# Side-chain swaps in a minibinder against a CBS domain-containing protein

The target was a CBS domain-containing protein from Actinomycetes: MRARDIAMNLPTVRPADPVARAVRLMVVNRLPGLIVVDAADRPVAVLPGTQVLRLVIPGSYQNDPTLVRTIDEVHADLFWQEPGSLTVGDCLPDGAATPATVTPDATLLEIAILMARKHSPLIAVVDRSRTLRGAITLERLLTSLAVAGPGD

The starting design was a 77-residue minibinder: DNVESAEVLFRDRRGREVLLRFRYDREERVLLSEDGDYYLVPVLGLDGRIYNLNVFDKRNREVYDESDIISIELIPR

Predicted complex (target, then binder):
Amino acid sequence: MRARDIAMNLPTVRPADPVARAVRLMVVNRLPGLIVVDAADRPVAVLPGTQVLRLVIPGSYQNDPTLVRTIDEVHADLFWQEPGSLTVGDCLPDGAATPATVTPDATLLEIAILMARKHSPLIAVVDRSRTLRGAITLERLLTSLAVAGPGD
Amino acid sequence: DNVESAEVLFRDRRGREVLLRFRYDREERVLLSEDGDYYLVPVLGLDGRIYNLNVFDKRNREVYDESDIISIELIPR
């Protein structure tokens, strides 16, 4: 089994996209992160969902009696307001390395080693022009390894 | 994804059949219902196999899942 056999067509984001859009796509697609692409659909980074969480965990807090009584609602509103001007590019880790990529011919073992080494929640599958063809999550990889059976 | 539109027939909580038509919105980069109230979220393999299919409202609450589907047609770009 190879990357092309297990890859999925997952949504992507661009560096200029609002963080709120990335959060929505992760939530509705149940994804641990998103591949960030340029205008030519070439991967430039992976945005881990945990990176987005670091930005929305409260750093500022107003001592308003009304806000104290409604903290859960205020945190939800502040989340969307605080990242409202932030872009995906603003959330990428400093020193972010080249995104983890494989060709469609990569073996499941090669994908597993790369994912573990990069600590990446997603692996991008790219063609020879580096254009995104699909992506592989850890869940998809592990499910596929469990079915692969003897003879590997 | 390569999906341009989808037509999906669901069974709602009251047992009624609900037909929703979705089109790819290039600005939002999701499949929006024609009335704009819902999103369709398909997860497809590269061979076109449906891995997951969910419908969300504008508040990102899941309103339908695979178990509610009576029929589906996906139209590629």

The site combined a loop carrying target Met8, Asn9, Leu10 and Pro11 with a helix carrying Arg21, Arg24, Leu25, Val28 and Asn29. Further arginines bordered these nonpolar patches. The binder presented its fourth strand here, with Val41 against target Val28, Val43 against target Met8, and the backbone of Leu44 hydrogen-bonded to that of target Asn9.

All structures and binding outcomes here were computed, and none was tested by experiment. Each mutant was made by swapping binder residues in the template, meaning the best design so far, and was compared with it.

Mutant 1 combined Val30Trp, Val43Trp and Leu46Glu. Binder Val30 had no steady partner, Val43 rested on target Met8, and Leu46 lay against target Arg4 and Ala7. Once these swaps were made, the binder was predicted to grip far more loosely than the template. No reliable bound structure emerged. Two bulky rings and a new charge offered several ways to spoil the fit, and none could be singled out.

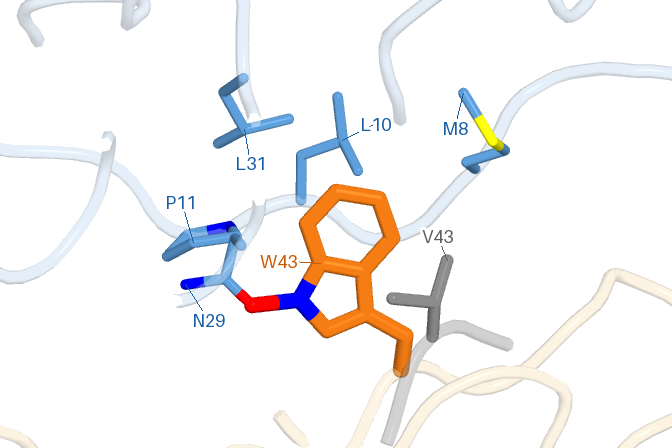
Val43Trp is shown with the old side chain in gray, the new one in orange, and target residues including Met8, Leu10 and Asn29 in blue. Each close-up shows one of several predicted models, with close polar atoms joined by dashes; the description keeps to bonds found in a majority of the models.

Mutant 2 carried Asn54Glu, at a position in the fifth strand with no lasting target contact. This swap was predicted to be detrimental to binding. The mutant could not be placed with confidence, and the original contacts did not explain why.

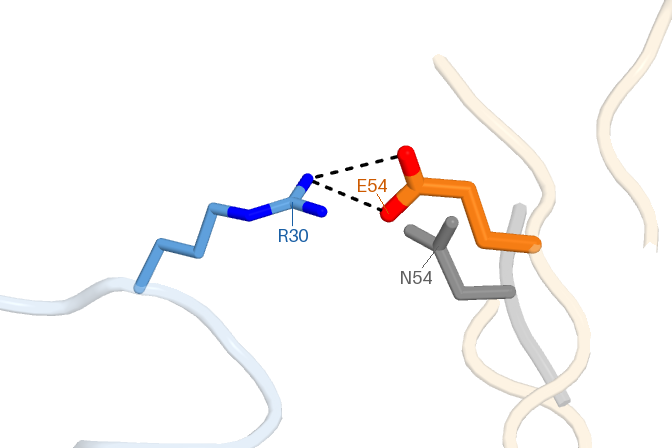
Asn54Glu is shown near target Arg30.

Mutant 3 joined Asp1Ser, Glu28Asp and Val43Phe. Binder Asp1 grazed target Asn9, Glu28 formed a salt bridge with target Arg24, and Val43 met target Met8. The predicted strength of binding shrank sharply, and the bound arrangement became uncertain. The shorter acid may have fallen short of its arginine, or the phenyl ring may have needed more room than valine.

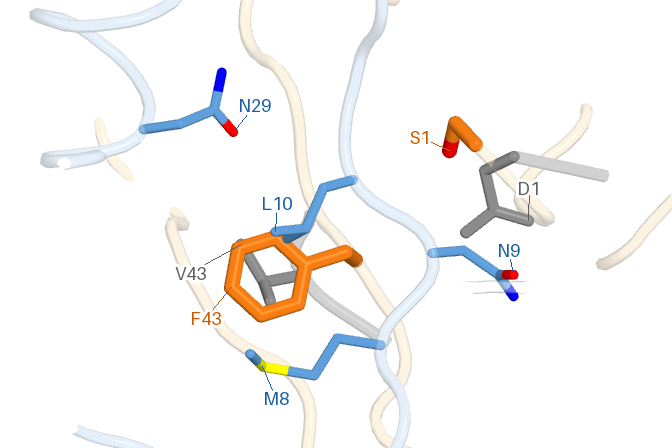
Val43Phe and Asp1Ser are shown with target Met8, Asn9, Leu10 and Asn29.

Mutant 4 contained Glu27Gln, Arg29Glu and Glu62Tyr. Binder Glu27 had no regular partner, and Glu62 paired with target Arg30. Binder Arg29 formed a salt bridge with target Asp17, close to the like charges of target Arg14 and Arg21. With these swaps present, the modelled hold loosened greatly. No trustworthy complex resulted. An acid might seem suited to the neighbouring arginines, but removing the binder's side of two salt bridges plausibly cost more.

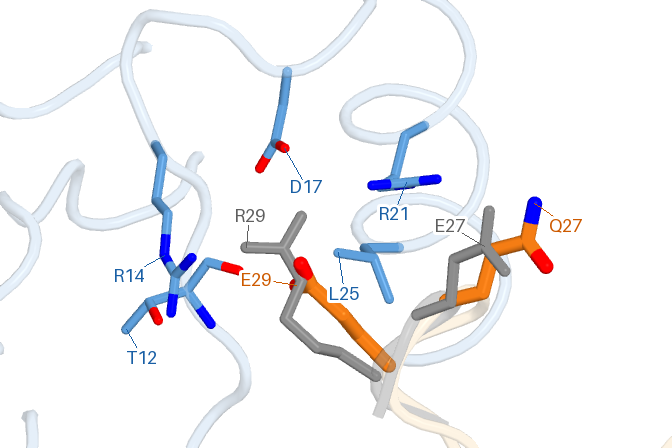
Arg29Glu and Glu27Gln, laid onto the template's pose, are shown with target Arg14, Asp17 and Arg21.

Mutant 5 had Leu46Glu alone, replacing the loop leucine that lay against target Arg4 and Ala7. In predicted binding, this was a large step backward from the template, and it left no dependable placement. The leucine probably supplied nonpolar packing that a carboxylate could not, even beside an arginine. This swap alone could have accounted for the loss in mutant 1.

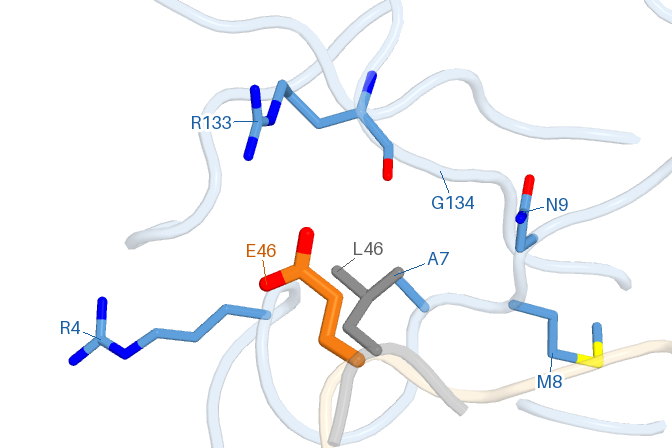
Leu46Glu is shown among target Arg4, Ala7 and Arg133.

Mutant 6 introduced Arg29Lys in the third strand, where the arginine paired with target Asp17. Our model estimated that the swap greatly diminished binding, and the new contacts could not be established. Since lysine kept the positive charge, the reach and hydrogen-bonding geometry of arginine's guanidinium group seemed to matter.

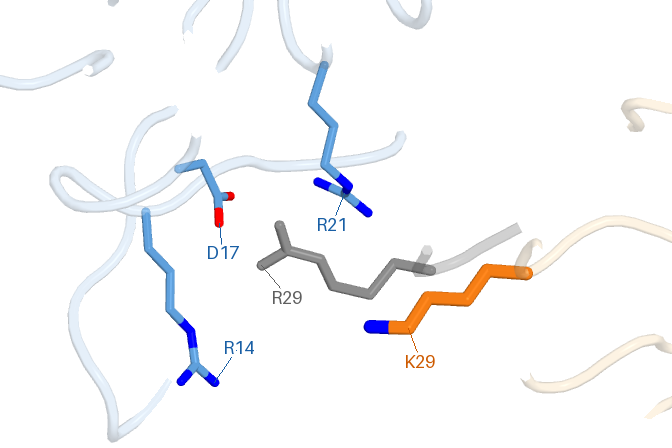
Arg29Lys is shown beside target Arg14, Asp17 and Arg21.

Mutant 7 carried Leu44Met, at the residue sharing a backbone hydrogen bond with target Asn9. With this swap made, the binder was expected to grip more loosely than the template. Its position on the target was unresolved. Methionine offered the same backbone groups, so that contact did not account for the loss.

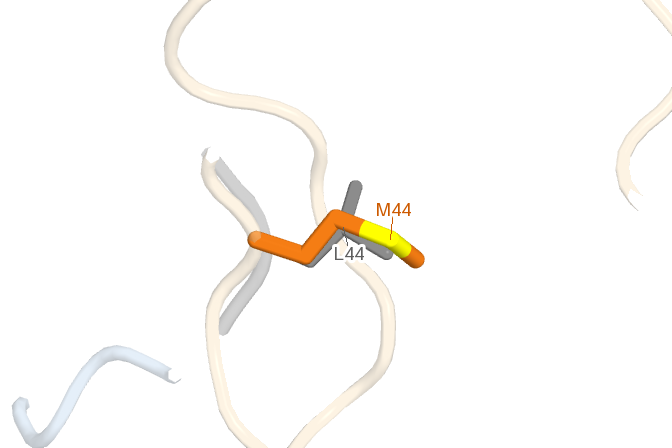
Leu44Met is shown with no target residue close enough to be drawn.

Mutant 8 combined Val43Asn, Asn60Thr and Glu62Tyr. The old residues met target Met8, Arg24 and Arg30 respectively, the last through a salt bridge. Together the swaps were predicted to be highly detrimental, and no credible bound structure was obtained. A polar amide against methionine was one possible cause. Another was the removal of binder Glu62, a change shared with mutant 4.

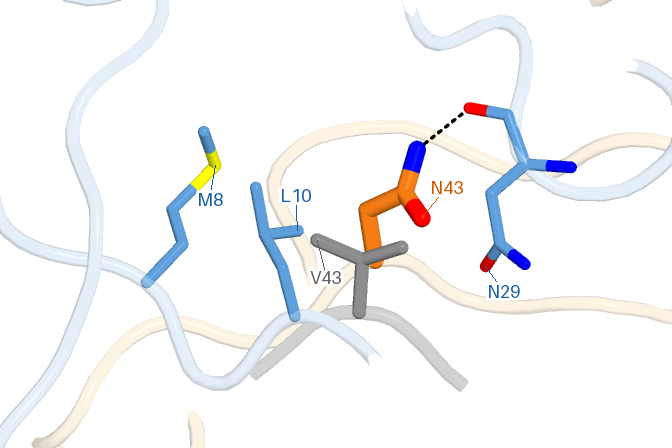
Val43Asn is shown with target Met8, Leu10 and Asn29.

Mutant 9 paired Val41Leu with Leu46Ala. Binder Val41 touched target Val28, while Leu46 covered target Arg4 and Ala7. For this mutant, the computed strength of binding shrank, and the docking was uncertain. Alanine probably left part of the leucine's patch uncovered, in keeping with mutant 5, although Val41Leu may have contributed.

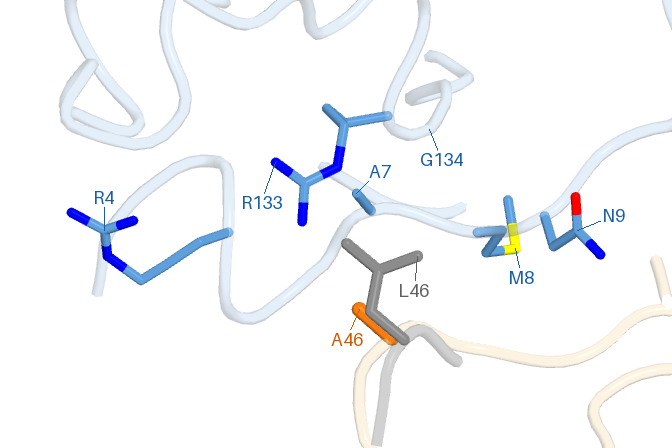
Leu46Ala is shown near target Arg4, Ala7 and Arg133.

Mutant 10 brought together Glu28Val, Leu44Met and Glu62Asp. The two binder glutamates paired with target Arg24 and Arg30, and Leu44 bonded to the backbone of target Asn9. With all three swaps present, the predicted hold loosened severely, leaving no convincing complex. Removing one acid and shortening the other may have added to the penalty already seen for Leu44Met. The starting design remained the template.

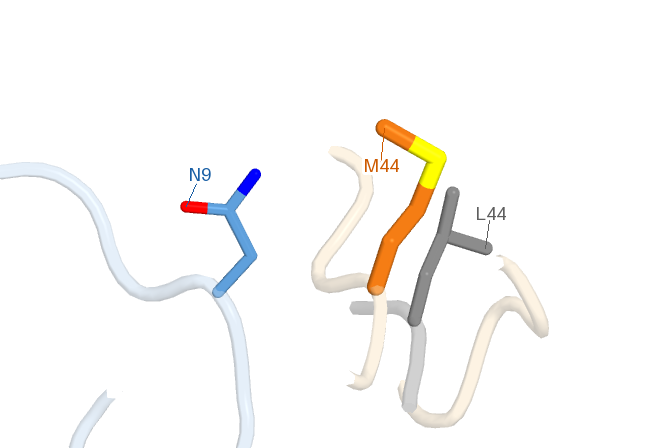
Leu44Met is shown beside target Asn9.

Mutant 11 carried Tyr39Glu in the fourth strand, where the tyrosine only brushed target Arg24. In predicted binding, this was a large improvement, and the mutant became the template. Binder Glu39 formed a salt bridge with target Arg24, and its neighbours adjusted. Binder Glu28 gained a salt bridge to target Arg21, Val41 reached target Pro11, and Val43 reached target Leu10, while binder Asn60 left target Arg24. Turning a glancing contact into a charge pair apparently seated the whole strand better.

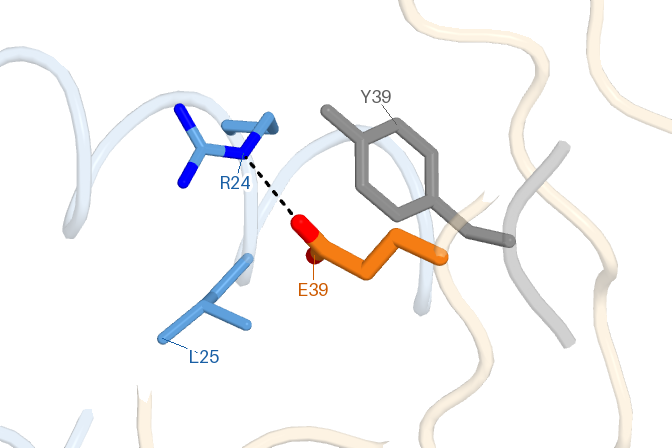
Tyr39Glu is shown with target Arg24 and Leu25.

Mutant 12 added Asp1Ser, Val43Ile and Tyr51Leu. In this template, binder Asp1 had no steady contact and Val43 lay against target Met8 and Leu10. Binder Tyr51 touched target Met8 and Arg140, hydrogen-bonding to the latter. Our model estimated that the swaps boosted binding, and all three were carried forward. Ile43 kept the valine's partners and added target Asn29, Leu51 retained the packing without the hydrogen bond, and Ser1 skimmed target Asn9. Isoleucine's extra carbon may have filled spare room, but its contribution was not isolated.

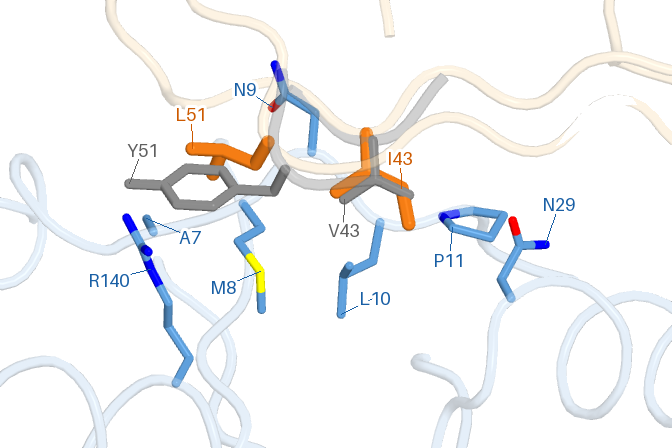
Val43Ile and Tyr51Leu are shown with target Met8, Leu10, Asn29 and Arg140.

Mutant 13 contained Val30Ile, Leu51Val and Val63Tyr. Binder Val30 lightly touched target Arg21 and Leu25, Leu51 lay against target Met8 and Arg140, and Val63 rested on target Val28. The predicted strength of binding shrank greatly, so the template stayed. Ile30 changed little, Val51 kept only target Met8, and Tyr63 gave up target Val28 for a faint contact with target Arg30. Binder Val41 gained target Asn29. Poorer packing at binder position 63 or 51 might have been responsible, though the effects could not be separated.

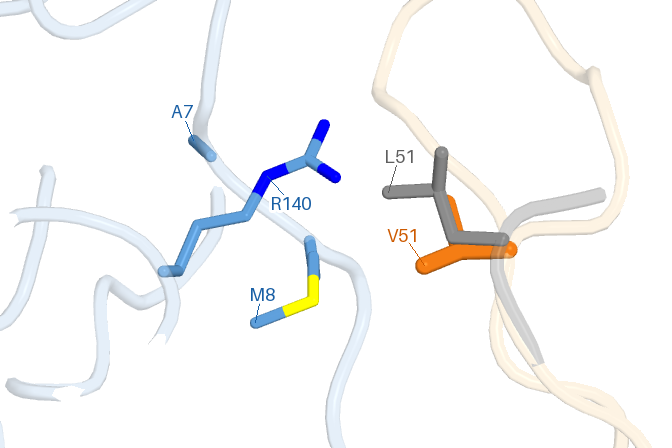
Leu51Val is shown near target Ala7, Met8 and Arg140.

Mutant 14 paired Ile43Phe with Gly45Ala. Binder Ile43 sat among target Met8, Leu10 and Asn29, and Gly45 grazed target Ala7 and Asn9. With both swaps present, the computed hold loosened drastically, and the binder could not be positioned reliably. As in mutants 1 and 3, an aromatic ring at position 43 may have been too large, although the added methyl at position 45 was also a suspect.

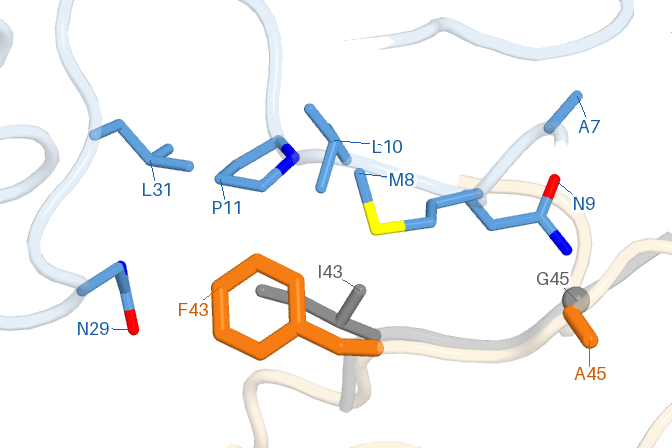
Ile43Phe and Gly45Ala are shown with target Ala7, Met8, Asn9, Leu10 and Asn29.

Mutant 15 combined Val41Tyr and Leu51Met. Binder Val41 rested on target Pro11, and Leu51 on target Met8 and Arg140. In modelled binding, the pair was an improvement, and this mutant became the template. Tyr41 lay across target Leu25, Val28 and Asn29. Met51 kept only target Met8, and binder Arg49 came near the like charge of target Arg140. Broader coverage of the helix plausibly outweighed those changes, though neither swap was tested alone. Packing on target Arg140 thus looked dispensable, making its loss an unlikely sole explanation for mutant 13.

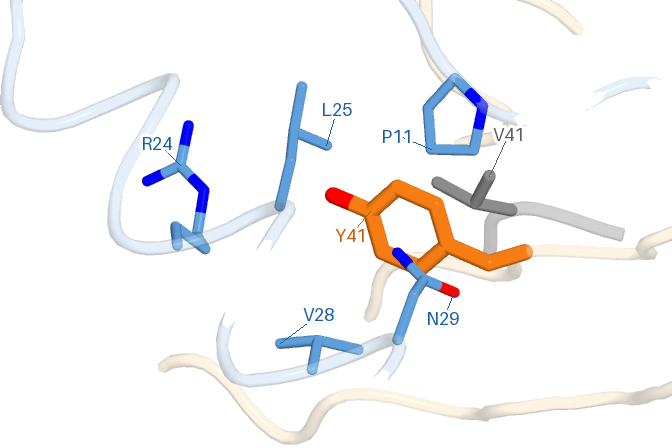
Val41Tyr is shown with target Pro11, Leu25, Val28 and Asn29.

Mutant 16 carried Leu19Arg in the second strand, where the leucine made no sustained target contact. Our model estimated that binding was essentially unchanged, and the swap was not kept. The arginine found no partner either, although binder Asn54 settled against target Val28. Position 19 presumably lay too far from the interface to matter much.

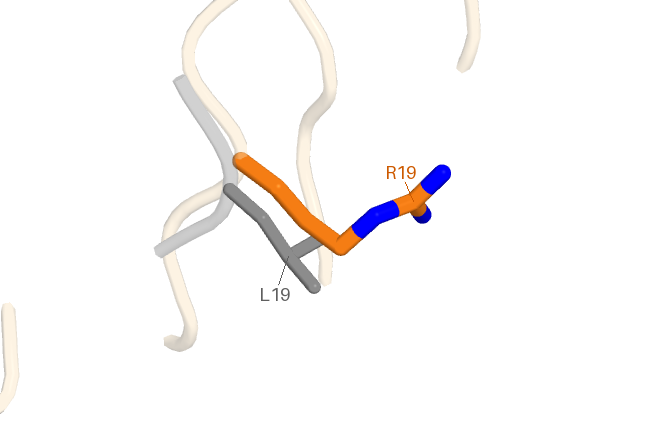
Leu19Arg is shown with no target residue near enough to appear.

Mutant 17 joined Gly45Ala and Asp68Glu, both in loops. Binder Gly45 just reached target Ala7, and Asp68 had no steady partner. With these swaps made, the binder was predicted to grip about as tightly as the template, which was retained. Ala45 brushed target Ala7 and Met8, and Glu68 stayed unengaged. Binder Asn54 gained packing on target Val28, while Leu46 lost it on target Arg133. This tolerance of alanine, albeit in a later template, pointed to Ile43Phe as the likelier problem in mutant 14.

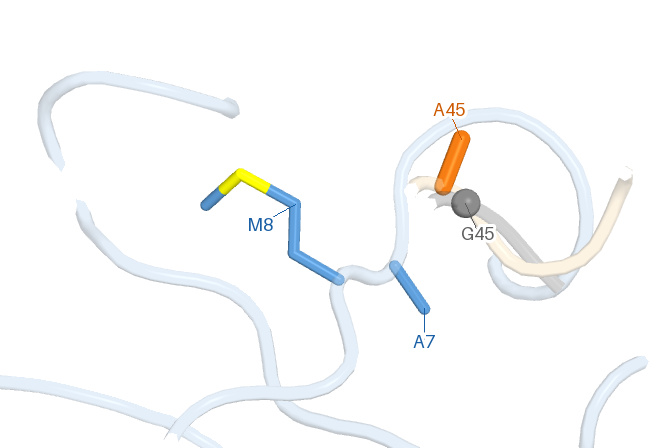
Gly45Ala is shown beside target Ala7 and Met8.

The best design overall was mutant 15, which had a confidently modelled interface and was predicted to bind far better than the start. It carried Asp1Ser, Tyr39Glu, Val41Tyr, Val43Ile and Tyr51Met: SNVESAEVLFRDRRGREVLLRFRYDREERVLLSEDGDYELYPILGLDGRIMNLNVFDKRNREVYDESDIISIELIPR

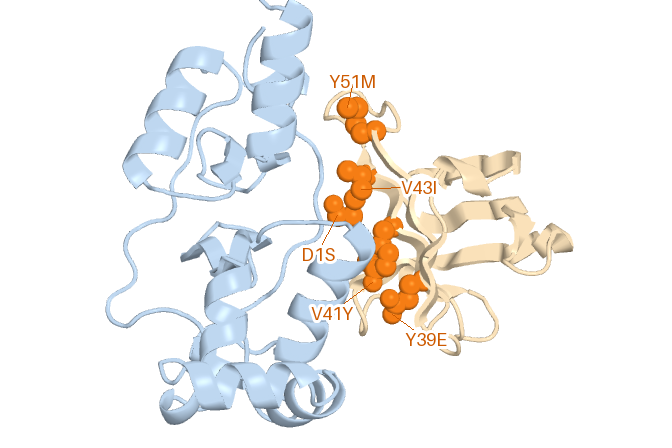
The final complex is shown with the target in pale blue, the binder in pale orange, and side chains that differ from the start as orange spheres.

What did this target want from a binder? The predictions favored a strand bonded through the backbone of binder Leu44 to target Asn9, with well-fitted packing around it. That meant a branched aliphatic residue such as isoleucine at position 43 against target Met8 and Leu10, and leucine at 46 against target Arg4, Ala7 and Arg133. The best combination also put tyrosine at 41 across the target helix, methionine at 51 on target Met8, and binder Phe56 and Val63 on target Val28. Among charged residues, the predictions favored glutamate at 39 for target Arg24 and arginine at 29 for target Asp17.

They disfavored lysine at binder position 29, methionine at 44, and glutamate at 46 or 54. Aromatic residues or asparagine at 43 also looked best avoided, though only combined swaps supported that. Even on this arginine-rich surface, an added acid improved predicted binding only where it found a well-placed partner.